User: Which surface of the manganese transport regulator from the Terrabacteria group does this nanobody cover?

Target: MHLSDFHTFRGYEILDREKKKLTPSMEDYMEMIYRLCMNSPYVRMNQLAEKLNVRTSSSTKIVQKLNALDLVHYEKYGLIELSEKGKILGEYLYHRHHVIERFLELIGNQGSVLKDTELIEHYIRPELLHHLECFNAFMNQNKDIKERYEAFIDKEMNQH

Starting nanobody: QVQLVESGGGSVQAGGSLRLSCAASGRTSSLYAMAWFRQAPGKERENVAVIKTSDGDTYYAESVKGRFTISRDNAKNTVYLQMNSLKPEDTAVYYCAAETYNPSNPFSILYYDYWGQGTQVTVSS

Structure prediction before any mutation:
Amino acid sequence: MHLSDFHTFRGYEILDREKKKLTPSMEDYMEMIYRLCMNSPYVRMNQLAEKLNVRTSSSTKIVQKLNALDLVHYEKYGLIELSEKGKILGEYLYHRHHVIERFLELIGNQGSVLKDTELIEHYIRPELLHHLECFNAFMNQNKDIKERYEAFIDKEMNQH
Amino acid sequence: QVQLVESGGGSVQAGGSLRLSCAASGRTSSLYAMAWFRQAPGKERENVAVIKTSDGDTYYAESVKGRFTISRDNAKNTVYLQMNSLKPEDTAVYYCAAETYNPSNPFSILYYDYWGQGTQVTVSS
Repeated sequence: MHLSDFHTFRGYEILDREKKKLTPSMEDYMEMIYRLCMNSPYVRMNQLAEKLNVRTSSSTKIVQKLNALDLVHYEKYGLIELSEKGKILGEYLYHRHHVIERFLELIGNQGSVLKDTELIEHYIRPELLHHLECFNAFMNQNKDIKERYEAFIDKEMNQH
Repeated sequence: QVQLVESGGGSVQAGGSLRLSCAASGRTSSLYAMAWFRQAPGKERENVAVIKTSDGDTYYAESVKGRFTISRDNAKNTVYLQMNSLKPEDTAVYYCAAETYNPSNPFSILYYDYWGQGTQVTVSS
């Protein structure tokens, strides 16, 4: 078993177990909290709200729901920290975002890669995500093939 | 958006040393780690050593611990692999790789988005 497959499997198990209670918005929060925790063990509510471009009152409501699911630890006026469960889920969501974003870049989606990633990422099942991982790795390690694909796409796009 | 160029490969007798260099250019501020991988004929590409850009933490495959040292010159965006006490089984193409993704396990090949063309290291007995 590849180590990335192990992390993907554990994170998906948490996501699958909580899927009736987790919305795409809550997934976005978990992913952002994970990203912010890379630089600090704690996250401030106003920092989170700014990064997500939402009002602090909205982010507080979501964070309280995440706390009730034991995905974060948060008390009013305090700092946000990831639970052990939240770290595992957050890592999966962060990985999922990266894989999809990279895939869209590789296939030639130049305009709105971030927006397209955010639109579709919540619906990509782990089996498909793993195939995207493999595609990305293959293309990144085989520059001659990647260049041939880019040339093919360039011709197709310029004919229209 | 990141280009990697390896140098320093060559042929050496068993017990000898070589130093590989990897120069990174382009949008290097987004990199979380740089690494060396190697691929021997008929084998899968494997991680050899990793250095994180944020704190300089280093990680090594068991097969090279104590013999290989990864280091980084931040001013030049260059990573080095000092290979000492070389063995014939170290014969491989060595690839420099870089990632913009910061997973908890920096050894996975799937996390490396940028790769160099490779440099051959040959260790004769």

Reply: It covers a helical surface that includes target Y94, H95, H98, R102, N140 and Q141, mainly with its CDR3 loop. All structures and binding changes here are computed predictions rather than measurements. Numbering runs sequentially along each chain, without an antibody scheme, and every swap is in the binder.

User: In CDR3, D113 hydrogen-bonds to target H98 and forms a salt bridge with target R102. Does D113K give better affinity than the starting design has?

Reply: No, predicted affinity is far poorer, and the mutant has no reliable binding pose. Lysine puts a positive charge beside the target's arginine, probably turning attraction into repulsion. The starting design remains the parent sequence, the best so far, on which each new mutant is built.

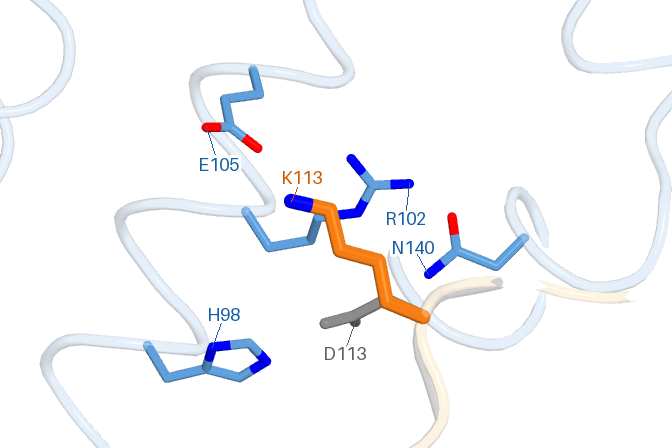
D113K laid onto the earlier pose, with the old side chain gray, the new one orange, and target H98, R102, E105 and N140 blue. Throughout, dashed lines are the polar contacts of just the one model drawn; the text goes by what most predictions agree on, which may be fewer bonds.

User: S108 in CDR3 grazes target H2 and S4. Does S108N enhance binding?

Reply: Yes, it enhances predicted binding and joins the parent sequence. N108 only brushes target S4 and D5, so the benefit may come from shifts elsewhere. Binder T100 gains a hydrogen bond to target R102, and binder D113 a backbone hydrogen bond to target N140.

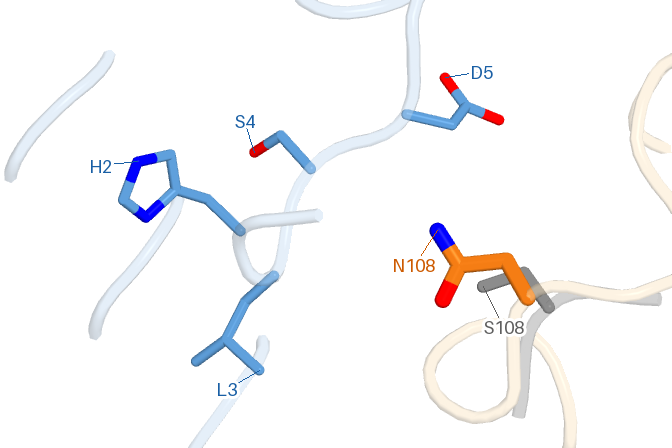
S108N beside target H2, L3, S4 and D5.

User: D57 in CDR2 has no lasting target contact, while Y101 in CDR3 lies against target Y94, H95 and H98, hydrogen-bonding to H95. Is D57S/Y101W a stronger binder?

Reply: Yes, it is predicted to be stronger, and both swaps are kept. W101 touches the same residues, but its side chain now hydrogen-bonds to target H98. S57 stays out of contact. The broader indole may suit this patch of rings, though neither swap is tested alone.

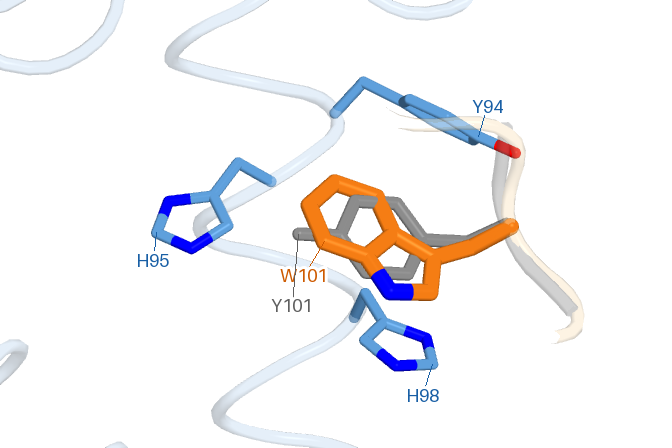
Y101W with target Y94, H95 and H98.

User: L31 in CDR1 makes no regular contact, and N102 in CDR3 skims target M38 and Y94. Does L31I/N102L improve affinity over the parent sequence?

Reply: No, computed affinity is far poorer, and no dependable pose emerges. The loop may need asparagine's polar side chain to hold its shape, but either swap could be responsible.

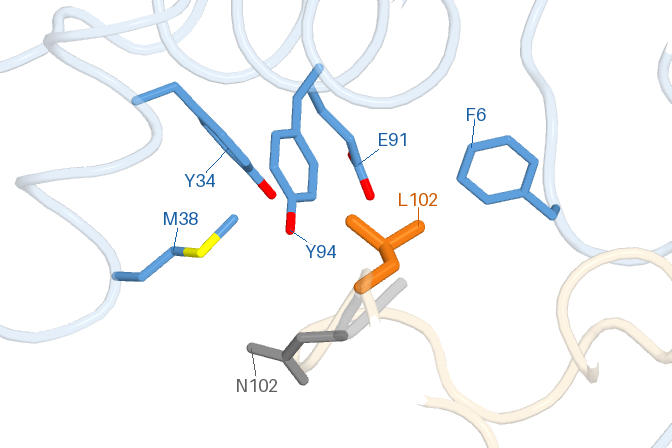
N102L near target Y34, M38, E91 and Y94.

User: Within CDR3, E99 has no stable contact and N105 lightly touches target S4. Does E99L/N105D enhance binding?

Reply: Yes, modelled binding improves, and both swaps carry forward. D105 hydrogen-bonds to the backbone of target S4, while L99 remains uninvolved. Binder W101 also reaches target E91. A carboxylate is a good acceptor for a backbone NH, which may explain the gain, although L99 could help indirectly.

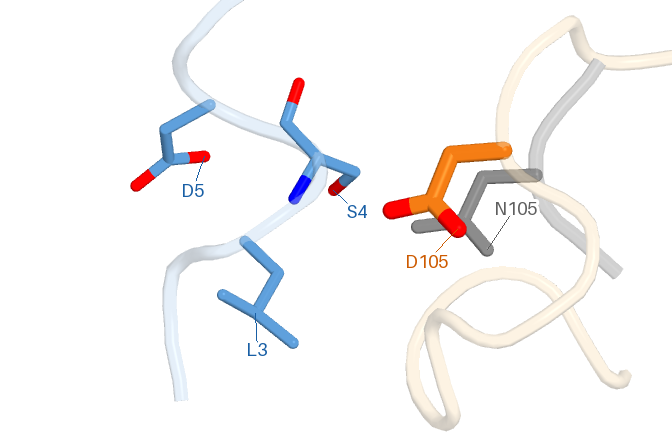
N105D beside target L3, S4 and D5.

User: D105 now holds that backbone, and D113 still engages target H98 and R102. Is D105N/D113F a stronger binder?

Reply: No, it is predicted to be far weaker and cannot be placed with confidence. Phenylalanine cannot form the salt bridge, and reverting position 105 may add to the loss.

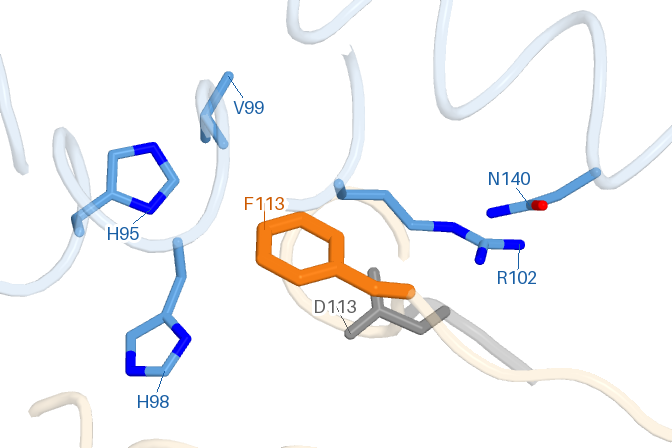
D113F among target H95, H98, V99, R102 and N140.

User: L110 in CDR3 rests against target E133. Does L110F give better affinity?

Reply: No, predicted affinity is poorer. F110 spreads across target H130, E133, C134 and A137, so the contacts alone don't explain the drop. Perhaps a rigid ring fits awkwardly against this helix.

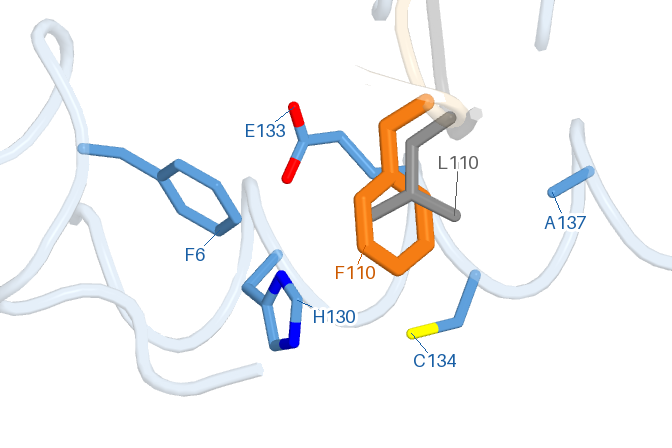
L110F with target H130, E133, C134 and A137.

User: Does L110F/D113N enhance binding, changing both the leucine on target E133 and the aspartate on target H98 and R102?

Reply: No, it sharply reduces predicted binding and leaves the pose uncertain. Asparagine is about the size of aspartate but neutral. Since L110F alone costs less, the missing charge probably matters.

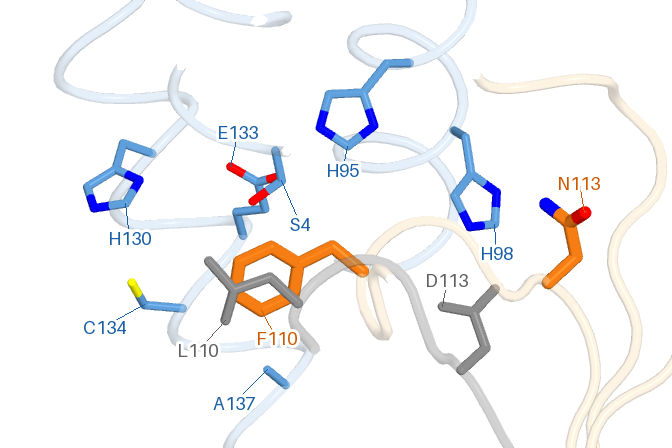
L110F/D113N near target H95, H98, H130, E133, C134 and A137.

User: Y32 in CDR1 just reaches target M38, and L110 still sits on target E133. Is Y32N/L110M a stronger binder?

Reply: Yes, it is computed to be stronger and becomes the parent sequence. M110 covers target E133, C134 and A137, while N32 makes no persistent contact. Backbone hydrogen bonds also link binder N102 to target Y94 and binder D113 to target R102. Flexible methionine may settle where phenylalanine cannot, though Y32N could share the credit.

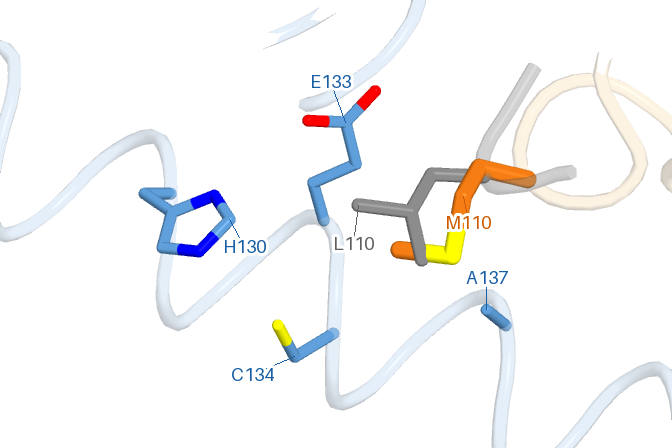
L110M with target H130, E133, C134 and A137.

User: I109 in CDR3 leans on target Q141, and D113 pairs with target H98 and R102. Does I109V/D113Q give better affinity?

Reply: No, expected affinity is far poorer, with no trustworthy pose. Glutamine can form hydrogen bonds but has no charge to offer the arginine. That is the likelier cause, though the shorter valine is not tested separately.

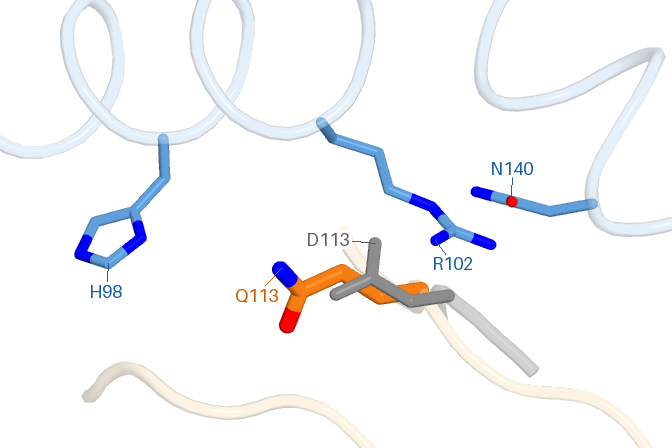
D113Q beside target H98, R102 and N140.

User: P103 in CDR3 makes only glancing contact with target Y94. Does P103F enhance binding?

Reply: No, it reduces modelled binding. F103 lies against target Y94 and H95, but binder D113 loses its salt bridge to target R102. Proline's rigidity may help hold the loop in position for that pairing.

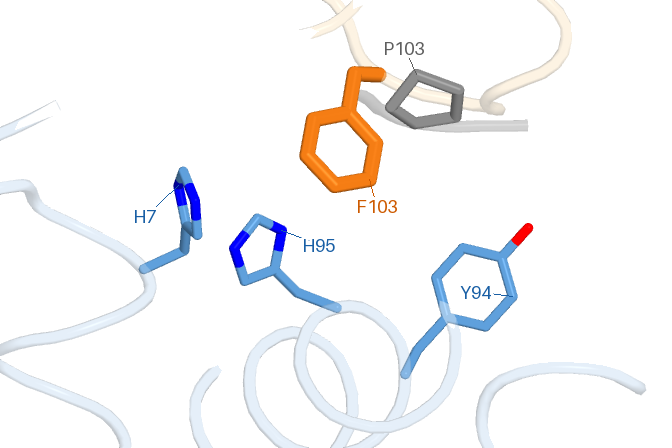
P103F near target H7, Y94 and H95.

User: N102 now rests on target M38 and has a backbone hydrogen bond to target Y94. Is N102P a stronger binder?

Reply: No, it is predicted to be weaker. P102 still meets target M38, but the hydrogen bond disappears, and binder W101 loses its hold on target H98. Proline lacks a backbone NH and restricts the chain, so it probably reshapes the loop at a cost that new contacts with target E91 and Q141 don't repay.

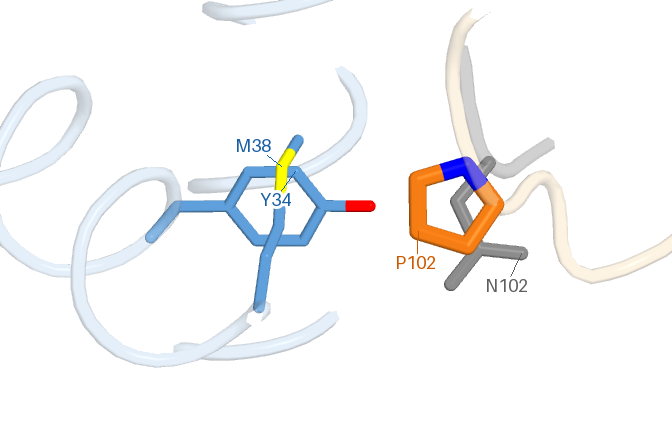
N102P near target Y34 and M38, with the old binder laid onto the new pose.

User: Does I109G, which removes the side chain touching target Q141, give better affinity?

Reply: No, predicted affinity is about equal, and the parent sequence stays. G109 hardly reaches target Q141, suggesting that the isoleucine's contact contributes little.

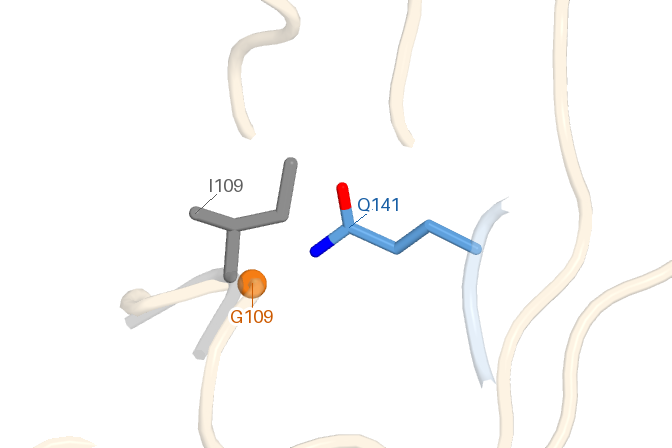
I109G beside target Q141.

User: W101 covers target Y94, H95 and H98, while D113 bonds to target H98 and R102. Does W101Y/D113Y enhance binding?

Reply: No, it greatly reduces computed binding. Y101 lacks the tryptophan's contact with target H95 and its hydrogen bond to target H98. Y113 lies against target R102 and N140 and hydrogen-bonds to the backbone of target H98, but forms no salt bridge. Both swaps may contribute.

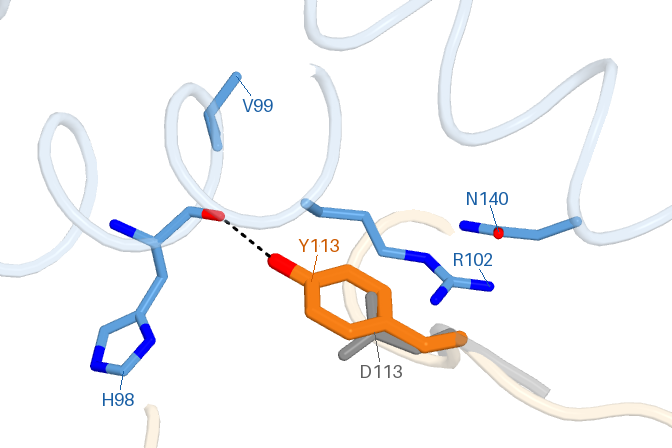
D113Y with target H98, V99, R102 and N140.

User: S104 in CDR3 hydrogen-bonds to target E91, and D113 has its salt bridge to target R102. Is S104Y/D113N a stronger binder?

Reply: No, it is expected to be far weaker, and its placement is unresolved. Losing the charge again seems costly, and tyrosine may be too bulky to stand in for serine.

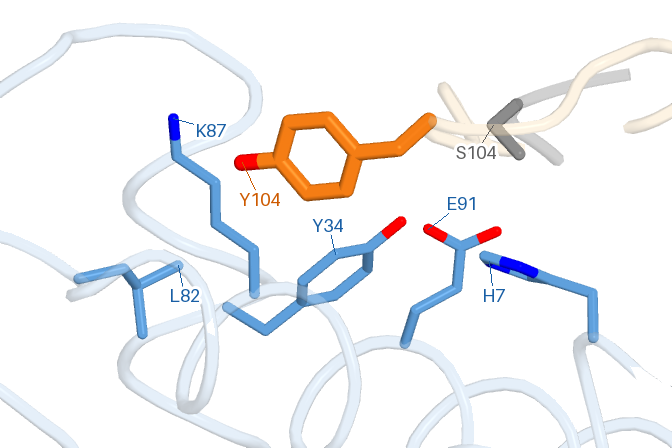
S104Y among target H7, Y34, L82, K87 and E91.

User: In CDR3, Y112 has a backbone hydrogen bond to target N140, and Y114 lies against target R102 and hydrogen-bonds to it. Does Y112E/Y114N give better affinity?

Reply: No, predicted affinity is far poorer, without a convincing pose. The rings may support the loop and cradle the target's arginine, though their separate roles are unknown.

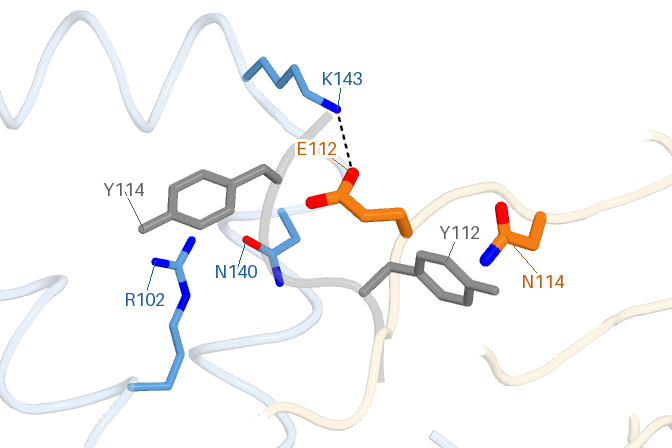
Y112E/Y114N near target R102, N140 and K143.

User: Which design comes out best overall?

Reply: The one carrying Y32N/D57S/E99L/Y101W/N105D/S108N/L110M. It has a confidently modelled interface and is predicted to bind far better than the start.

Its sequence: QVQLVESGGGSVQAGGSLRLSCAASGRTSSLNAMAWFRQAPGKERENVAVIKTSDGSTYYAESVKGRFTISRDNAKNTVYLQMNSLKPEDTAVYYCAALTWNPSDPFNIMYYDYWGQGTQVTVSS

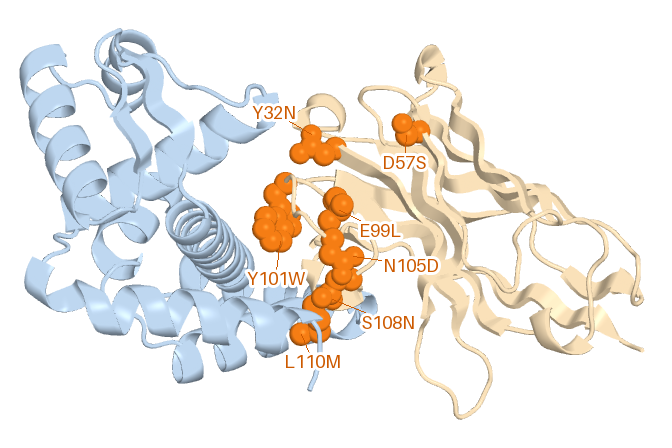
The whole final complex, with the target pale blue, the binder pale orange and the changed side chains as orange spheres.

User: What does this target want from a binder?

Reply: Above all, the predictions favor aspartate at binder position 113, facing target H98 and R102. Every mutant replacing it fares far worse, although only D113K changes it alone. They also favor tryptophan at 101 across target Y94, H95 and H98, flexible methionine at 110 on target E133, C134 and A137, and aspartate at 105 by the backbone of target S4, with the caveat that each arrives alongside another swap. Asparagine at 108 helps on its own.

They support keeping the binder's polar N102 and S104, rigid P103, and aromatic Y112 and Y114, while the side chain at 109 appears dispensable. They disfavor a neutral or positive residue at 113, proline at 102, and phenylalanine at 103 or 110, even where the larger ring touches more of the target.